# An antibody Fv against a DUF952 protein, swap by swap

The starting design is an antibody Fv modelled against a DUF952 domain-containing protein from Alphaproteobacteria. All structures and binding effects here are computed and still need testing by experiment.

Target: MRTIYKICDAAAWRDAERAAVYRGSADDARDGFIHFSTAPQLAGTLARHYAGKADLKLIAVDAAALGDRLRWEPSRGGELFPHLYGELPISAVTGVHDLATRPDGSHLVPELAP

Starting design: VH: QVQLVQSGAEVKKPGSSVKVSCKASGGSLSIATFSWVRQAPGQGLEWMGWIGTDRGDPNYAQKFQGRVIITADESSNTAYMELNSLKSEDTAVYYCAKRTLSFVRTGGGSVVYMKNIWGQGTMVTVSS VL: DIVLTQTPLSLPVSLGDQASISCRSSQSVLYSDGYIRLHWYLQKPGQSPKLLIYKASNRASGVPDRFSGSGSGTDFTLKISRVEAEDLGVYFCSQMSPEGTETFGAGTKLELK

In silico complex, binder last:
Amino acid sequence: MRTIYKICDAAAWRDAERAAVYRGSADDARDGFIHFSTAPQLAGTLARHYAGKADLKLIAVDAAALGDRLRWEPSRGGELFPHLYGELPISAVTGVHDLATRPDGSHLVPELAP
Amino acid sequence: QVQLVQSGAEVKKPGSSVKVSCKASGGSLSIATFSWVRQAPGQGLEWMGWIGTDRGDPNYAQKFQGRVIITADESSNTAYMELNSLKSEDTAVYYCAKRTLSFVRTGGGSVVYMKNIWGQGTMVTVSS
Amino acid sequence: DIVLTQTPLSLPVSLGDQASISCRSSQSVLYSDGYIRLHWYLQKPGQSPKLLIYKASNRASGVPDRFSGSGSGTDFTLKISRVEAEDLGVYFCSQMSPEGTETFGAGTKLELK
Repeated sequence: MRTIYKICDAAAWRDAERAAVYRGSADDARDGFIHFSTAPQLAGTLARHYAGKADLKLIAVDAAALGDRLRWEPSRGGELFPHLYGELPISAVTGVHDLATRPDGSHLVPELAP
Repeated sequence: QVQLVQSGAEVKKPGSSVKVSCKASGGSLSIATFSWVRQAPGQGLEWMGWIGTDRGDPNYAQKFQGRVIITADESSNTAYMELNSLKSEDTAVYYCAKRTLSFVRTGGGSVVYMKNIWGQGTMVTVSS
Repeated sequence: DIVLTQTPLSLPVSLGDQASISCRSSQSVLYSDGYIRLHWYLQKPGQSPKLLIYKASNRASGVPDRFSGSGSGTDFTLKISRVEAEDLGVYFCSQMSPEGTETFGAGTKLELK
């Protein structure tokens, strides 16, 4: 089983829980798919896109539950990133974590499965 | 089908302000971006800024920084653009545009598209 | 600032012709995040712009397959395999940075001879 991760505003996640589906962020809408990261990719994503941002959730997702709508495509640095061409059903979520912010604006990432 | 309806044409004096509204109707409530783009008479398109409905923090073109305020009201499905300290050079049609993910069902699953729709435009004329 | 140069500025055609429109950027629009956010729009007379092609080669929903986009780096092309009357108007290319800033080309007017 391979776990992939979505960083999400806490308010947007509460809305997704009520709807039983997550339909992406504004940045995802700009790009035409839902962006995910693997555990090793998270630090780069947080530093580049979320530095100093509070009230974030880290959403763990079973990649196998997403089927063929999940594509691994070149992105930052030519590295393959998971992109979801579809909705994220809440049933595919395996964990939800708060991303606490350190005083310098970096994030405390919980211990994650590889 | 989502439609964007903008507020009506306005005639303004130099130094005043204008606030244009853009109401989205129809379709599902989805996270989106609203962009504002203007077109002076006989000219091309000029991007002014955007706002994401999930974050609420706008991003502005450097040319308009300090004069433009872009907001969104999720409860009314309406985006706003306010332009201050108007000059005759600000005479243009002002468009709002929405980008969202569109999830279309097929026989074997769903297909995701970037959906981009534009309002009808709002003519703002700045003259003394 | 990225400048998008469209050629030609005016493209007279007969119905049924193939048409080709060029968009050249002053620097690569392949950003460090690995994406090319190069888009094509059609503005028909008296109407708002409508998205045709996003991310260089993806047709927007409802866009006929006679429209195709291609290119990479600095050079991009929109092709129409058989021009129809509904295709007349001004075509704009645009590019978008990772931060969401956008710039537009000056436009190419597709018009009848």

Binder residues are tagged HC (heavy chain) or LC (light chain), and untagged residues belong to the target. Numbering is sequential along each chain.

The Fv sits over a largely helical stretch from Ala26 to Asp31. HC Ile31 and HC Thr33 rest on Ala26, while LC Arg37 forms a salt bridge with Asp31. The long CDR-H3 loop lays HC Leu101 against Asp28, Ala29, Gly32 and Phe33, then reaches toward Tyr85, Gly86 and Glu87. CDR-L1 meets Ser75 and Arg76.

A script picks the swaps, and each trial is compared with the current lead, initially this design.

## Trial 1: LC glycine 100 to tyrosine

The calculation strongly favors this swap, making it the current lead. The glycine in CDR-L3 only grazes Arg30. Tyrosine packs against that arginine and hydrogen-bonds to Asp27 and the backbone of Ala26 and Asp27. A ring with a polar tip probably suits this spot because it offers both a broad surface and a bonding group, apparently outweighing some lost HC contacts with Ala26.

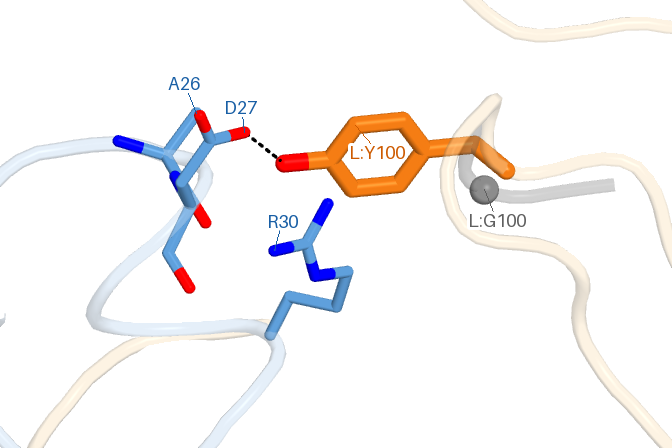
LC glycine 100 to tyrosine near Ala26, Asp27 and Arg30, with the old side chain gray, the new one orange and target residues blue. Throughout, dashed lines are the polar contacts of just the one model drawn; the text goes by what most predictions agree on, which may be fewer bonds.

## Trial 2: HC serine 28 to leucine

The score is essentially unchanged, so the current lead stays. The CDR-H1 serine has no lasting contact, whereas leucine leans on Arg23, and LC Tyr100 also gains packing on Ala26. Added contact need not bring a predicted benefit.

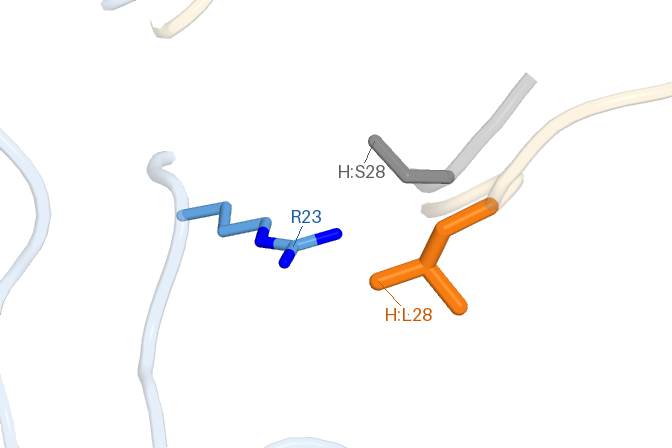
HC serine 28 to leucine beside Arg23.

## Trial 3: HC threonine 33 to valine; LC tyrosine 31 to lysine, aspartate 33 to asparagine and isoleucine 36 to leucine

Together these swaps are predicted to improve binding, and all enter the current lead. In CDR-H1, valine replaces threonine's hydroxyl with a methyl group and turns a light touch on Ala26 into packing on Ala26 and Arg30. The pose shifts, bringing HC Trp50 against Arg30 and restoring HC contacts with Ala26.

CDR-L1 gives ground. LC Asn33 lacks the aspartate's backbone hydrogen bonds with Ser75 and Arg76, and LC Tyr35 loses contact with Phe33, His35 and His83. LC positions 31 and 36 make no steady contact before or after. Closer packing around the helix may explain the gain, but no single swap can be credited.

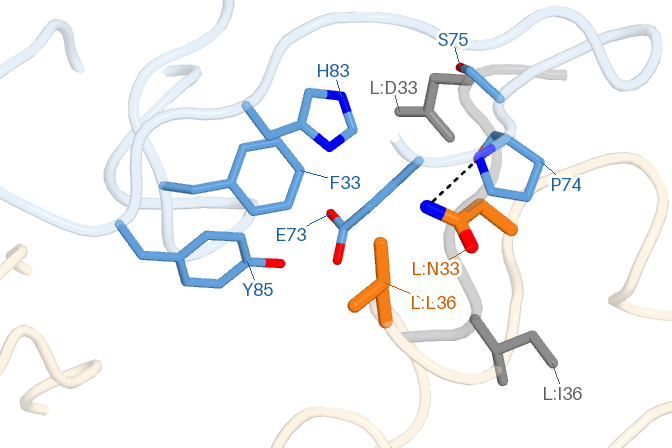
LC aspartate 33 to asparagine and isoleucine 36 to leucine near Phe33, Pro74, Ser75 and His83, with the old binder laid onto the new pose.

## Trial 4: HC serine 110 to arginine

The modelled interaction gets weaker, and the swap is dropped. This CDR-H3 serine hydrogen-bonds to Arg69 through its backbone. Arginine loses that bond while packing on Glu87 and forming a salt bridge with it. The trade may be poor because an exposed charge pair competes with water.

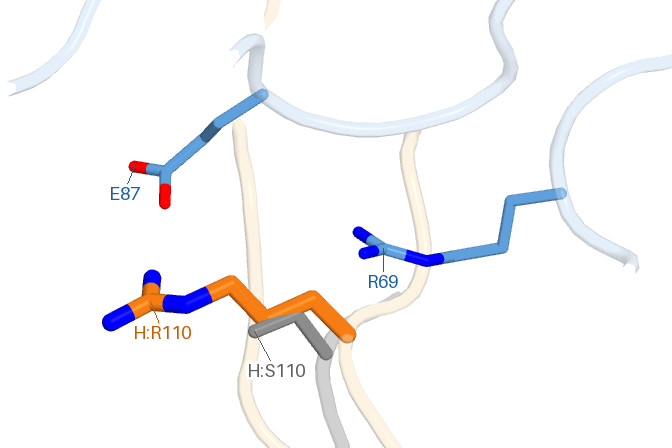
HC serine 110 to arginine with Arg69 and Glu87.

## Trial 5: HC threonine 53 to valine and leucine 101 to isoleucine; LC leucine 36 to asparagine and proline 98 to asparagine

This set is far inferior by the score and is discarded. No reliable pose emerges, so the new contacts are unknown. In the current lead, HC Leu101 packs on Asp28, Ala29 and Gly32, and the backbone of LC Pro98 bonds to Arg76. HC Thr53 brushes Ala26, and LC Leu36 has no steady partner. Isoleucine's branch near the backbone or the loss of proline's rigidity could disturb a loop, but the cause is unresolved.

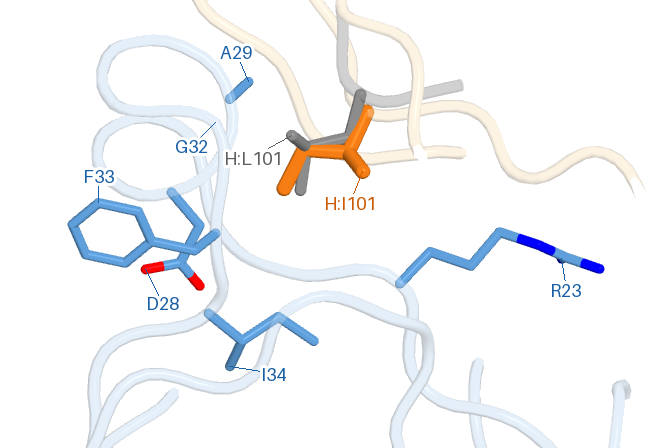
HC leucine 101 to isoleucine, with Asp28, Ala29, Gly32 and Phe33 among the target residues drawn.

## Trial 6: HC glycine 52 to arginine, threonine 100 to asparagine and leucine 101 to tyrosine; LC methionine 96 to aspartate

These swaps are expected to hurt badly, and none is kept. Again the model finds no trustworthy placement. HC Gly52 and HC Thr100 originally skim Ala26 and Ala29, while HC Leu101 packs on the helix and LC Met96 on Arg30. Extra bulk or charge in this close-fitting region could be responsible, though the effects cannot be separated.

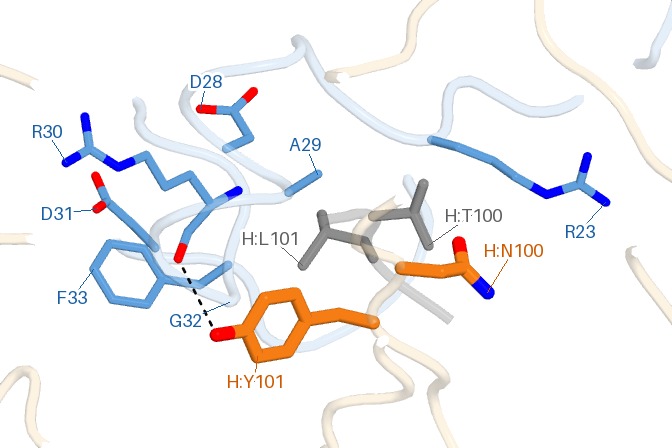
HC leucine 101 to tyrosine and threonine 100 to asparagine near Asp28, Ala29, Arg30 and Gly32.

## Trial 7: HC valine 33 to glutamine, aspartate 54 to histidine and serine 110 to glutamate; LC lysine 55 to valine

The calculation strongly disfavors this combination, so the current lead holds. The Fv adopts a different pose. HC position 33 leaves Ala26 and Arg30 for a faint touch on Pro74. HC position 54 trades its hold on Ala26 for hydrogen bonds with Asp27 and Asp31 and packing on Asp27 and Arg30. The bonds from HC Ser110 to Arg69 and LC Lys55 to Tyr85 disappear. The histidine's new contacts seemingly cannot repay the wider losses.

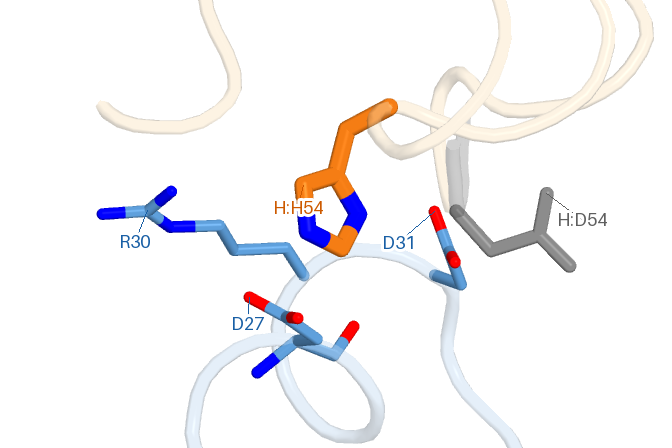
HC aspartate 54 to histidine with Asp27, Arg30 and Asp31, the old binder laid onto the new pose.

## Trial 8: HC glycine 52 to aspartate

Predicted binding is severely impaired, and the glycine stays. Where this CDR-H2 glycine just touches Ala26, aspartate packs on it and forms a salt bridge with Arg30, but also sits near the like-charged Asp27. HC Arg99 loses its bond to the Arg30 backbone, and HC Ser110 its bond to Arg69. Repulsion, crowding or both could be at work.

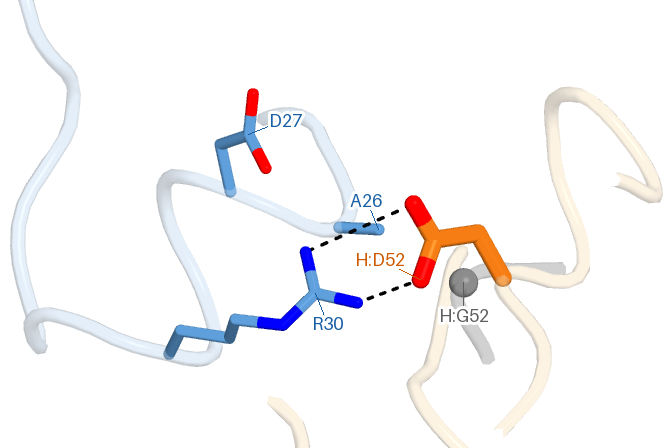
HC glycine 52 to aspartate among Ala26, Asp27 and Arg30.

## Trial 9: HC glycine 52 to asparagine

The modelled interaction becomes much weaker, and this swap is also set aside. Asparagine turns the light touch on Ala26 into packing and hydrogen-bonds to Asp27. Since it is neutral, repulsion cannot explain both this result and the previous one. More likely the position needs glycine's small size or backbone freedom.

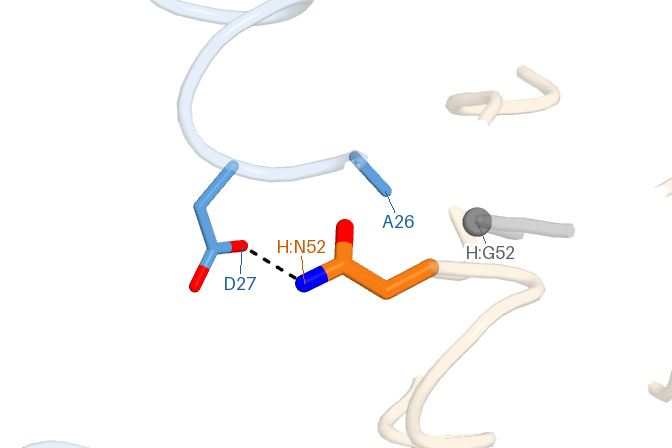
HC glycine 52 to asparagine beside Ala26 and Asp27.

## Trial 10: HC arginine 99 to lysine and valine 111 to alanine; LC lysine 31 to histidine and asparagine 33 to phenylalanine

By the score this variant is greatly inferior, and it is not retained. HC Arg99 packs on Ala29 and Arg30 and bonds to the Arg30 backbone, whereas lysine hardly reaches either. HC position 111 loses its slight touch on Arg69. LC His31 now grazes Asp31, and LC Phe33 moves from near Pro74 and Ser75 to pack on Asp31 and His35. Losing arginine's longer reach and flat bonding group is a plausible cause, though it is not isolated.

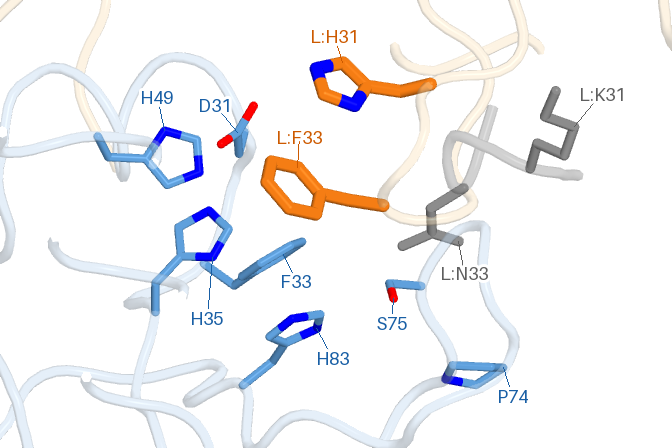
LC asparagine 33 to phenylalanine and lysine 31 to histidine near Asp31, His35, Pro74 and Ser75.

## Trial 11: HC threonine 100 to glutamate

The calculation shows no real preference, leaving the current lead in place. Both side chains only brush Ala29, which suggests that this CDR-H3 position contributes little directly and can tolerate a charge.

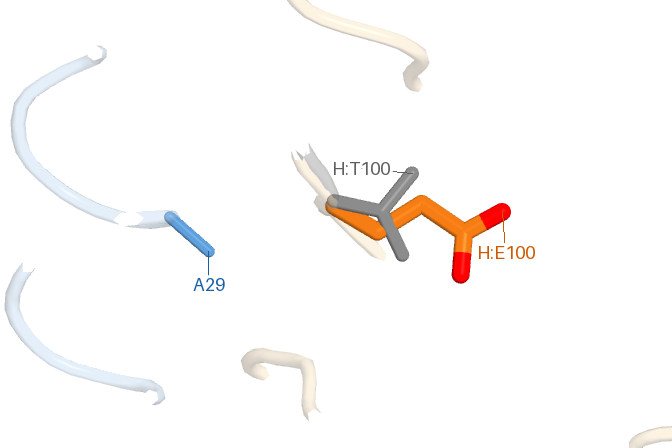
HC threonine 100 to glutamate next to Ala29.

## Trial 12: HC valine 112 to alanine

This swap is expected to help, and it joins the current lead. Alanine keeps valine's packing on Tyr85 and adds a backbone-to-backbone hydrogen bond with it. Nearby, HC Ser110 gains a hydrogen bond to Glu87. The smaller side chain probably lets CDR-H3 settle closer to this target loop.

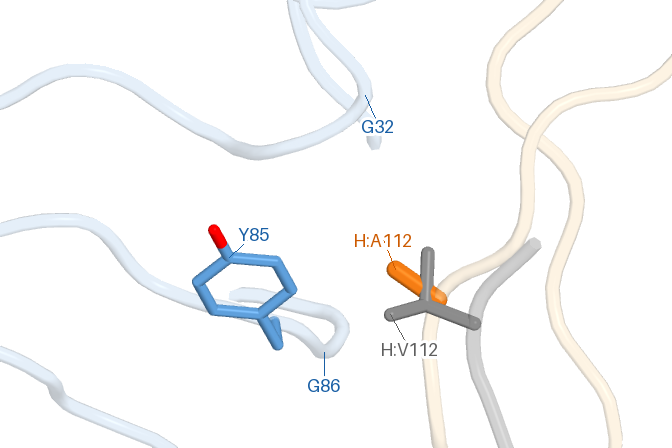
HC valine 112 to alanine with Gly32, Tyr85 and Gly86.

## Trial 13: HC serine 110 to arginine

With HC Ala112 present, the modelled interaction stays about level, and serine remains. Arginine exchanges serine's hydrogen bonds to Glu87 for a salt bridge and comes close to the like-charged Arg23. Unlike in trial 4, the backbone bond to Arg69 survives, which may explain why the same swap costs less here.

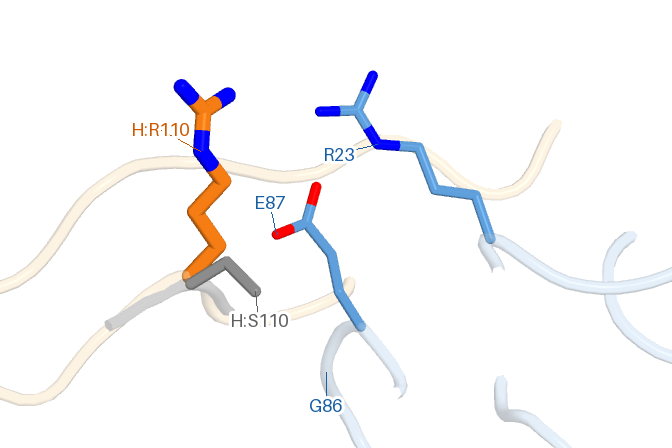
HC serine 110 to arginine near Arg23, Gly86 and Glu87.

## Trial 14: HC alanine 112 to proline

A large drop in binding is predicted, so alanine is kept. Proline still packs on Tyr85, but the backbone hydrogen bond vanishes, and HC Arg99 loses its hold on Ala29 and Arg30. Proline has no backbone NH to donate and restricts the chain's shape, so it probably distorts CDR-H3 beyond its own position.

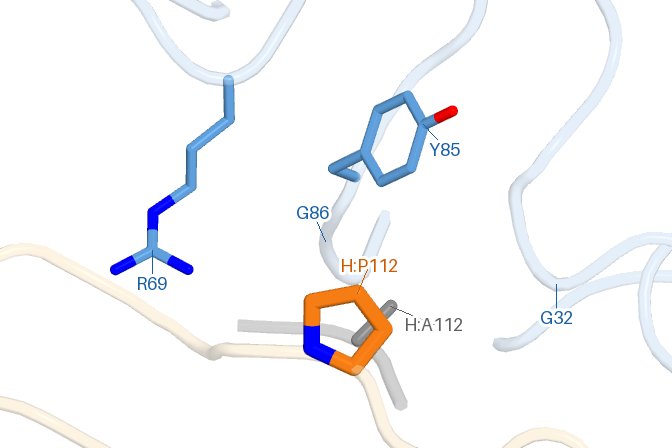
HC alanine 112 to proline with Gly32, Arg69, Tyr85 and Gly86.

## Trial 15: HC aspartate 57 to asparagine and glycine 109 to serine; LC glycine 34 to histidine and leucine 36 to phenylalanine

The score barely moves, and the current lead stands. HC position 57 gives up its salt bridge with Lys53, while position 109 still skims Arg69. Neither new LC side chain has a steady partner. Elsewhere, HC Arg105 gains a salt bridge with Glu87 as HC Ser110 loses a hydrogen bond to it. These changes may cancel, or each may matter little.

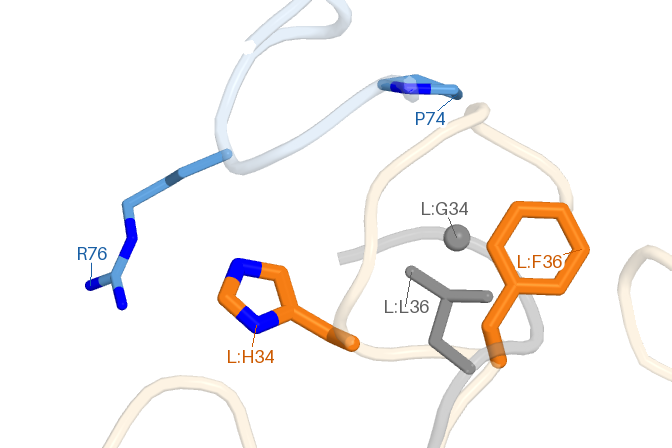
LC glycine 34 to histidine and leucine 36 to phenylalanine near Pro74 and Arg76, with the old binder laid onto the new pose.

## The final design

The best design overall comes from trial 12 and carries the swaps of trials 1, 3 and 12. It is far superior to the start by the score, and its interface is predicted with confidence.

Final design: VH: QVQLVQSGAEVKKPGSSVKVSCKASGGSLSIAVFSWVRQAPGQGLEWMGWIGTDRGDPNYAQKFQGRVIITADESSNTAYMELNSLKSEDTAVYYCAKRTLSFVRTGGGSVAYMKNIWGQGTMVTVSS VL: DIVLTQTPLSLPVSLGDQASISCRSSQSVLKSNGYLRLHWYLQKPGQSPKLLIYKASNRASGVPDRFSGSGSGTDFTLKISRVEAEDLGVYFCSQMSPEYTETFGAGTKLELK

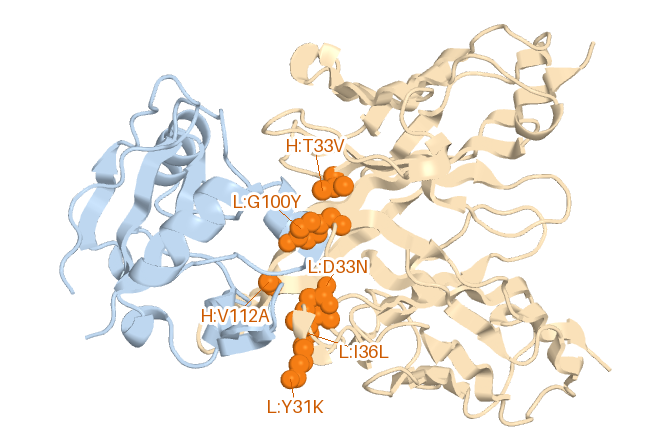
The final complex, with the target pale blue, the binder pale orange and side chains that differ from the start as orange spheres.

## What this target wants from a binder

The predictions favor close packing around the Ala26 to Asp31 stretch, especially Arg30. Tyrosine at LC 100 has the clearest support, and in the final model its ring packs on Arg30 and His49. Hydrophobic HC Val33, HC Trp50 and LC Met96 also meet Arg30, while HC Leu101 covers Ala29 and its neighbours. HC Arg99 bonds to the Arg30 backbone, and LC Arg37 pairs with Asp31. These supporting residues are not tested singly.

Along Tyr85 to Glu87, the calculation favors a small residue with a free backbone NH, as with alanine at HC 112. Serine suffices at HC 110, HC Phe103 packs on Gly86 and Glu87, and LC Lys55 bonds to Tyr85. HC positions 28 and 100 appear tolerant.

The predictions argue against replacing HC Gly52, putting proline at HC 112, or changing several helix-facing residues at once. A new salt bridge seems to offer little when it displaces existing backbone hydrogen bonds.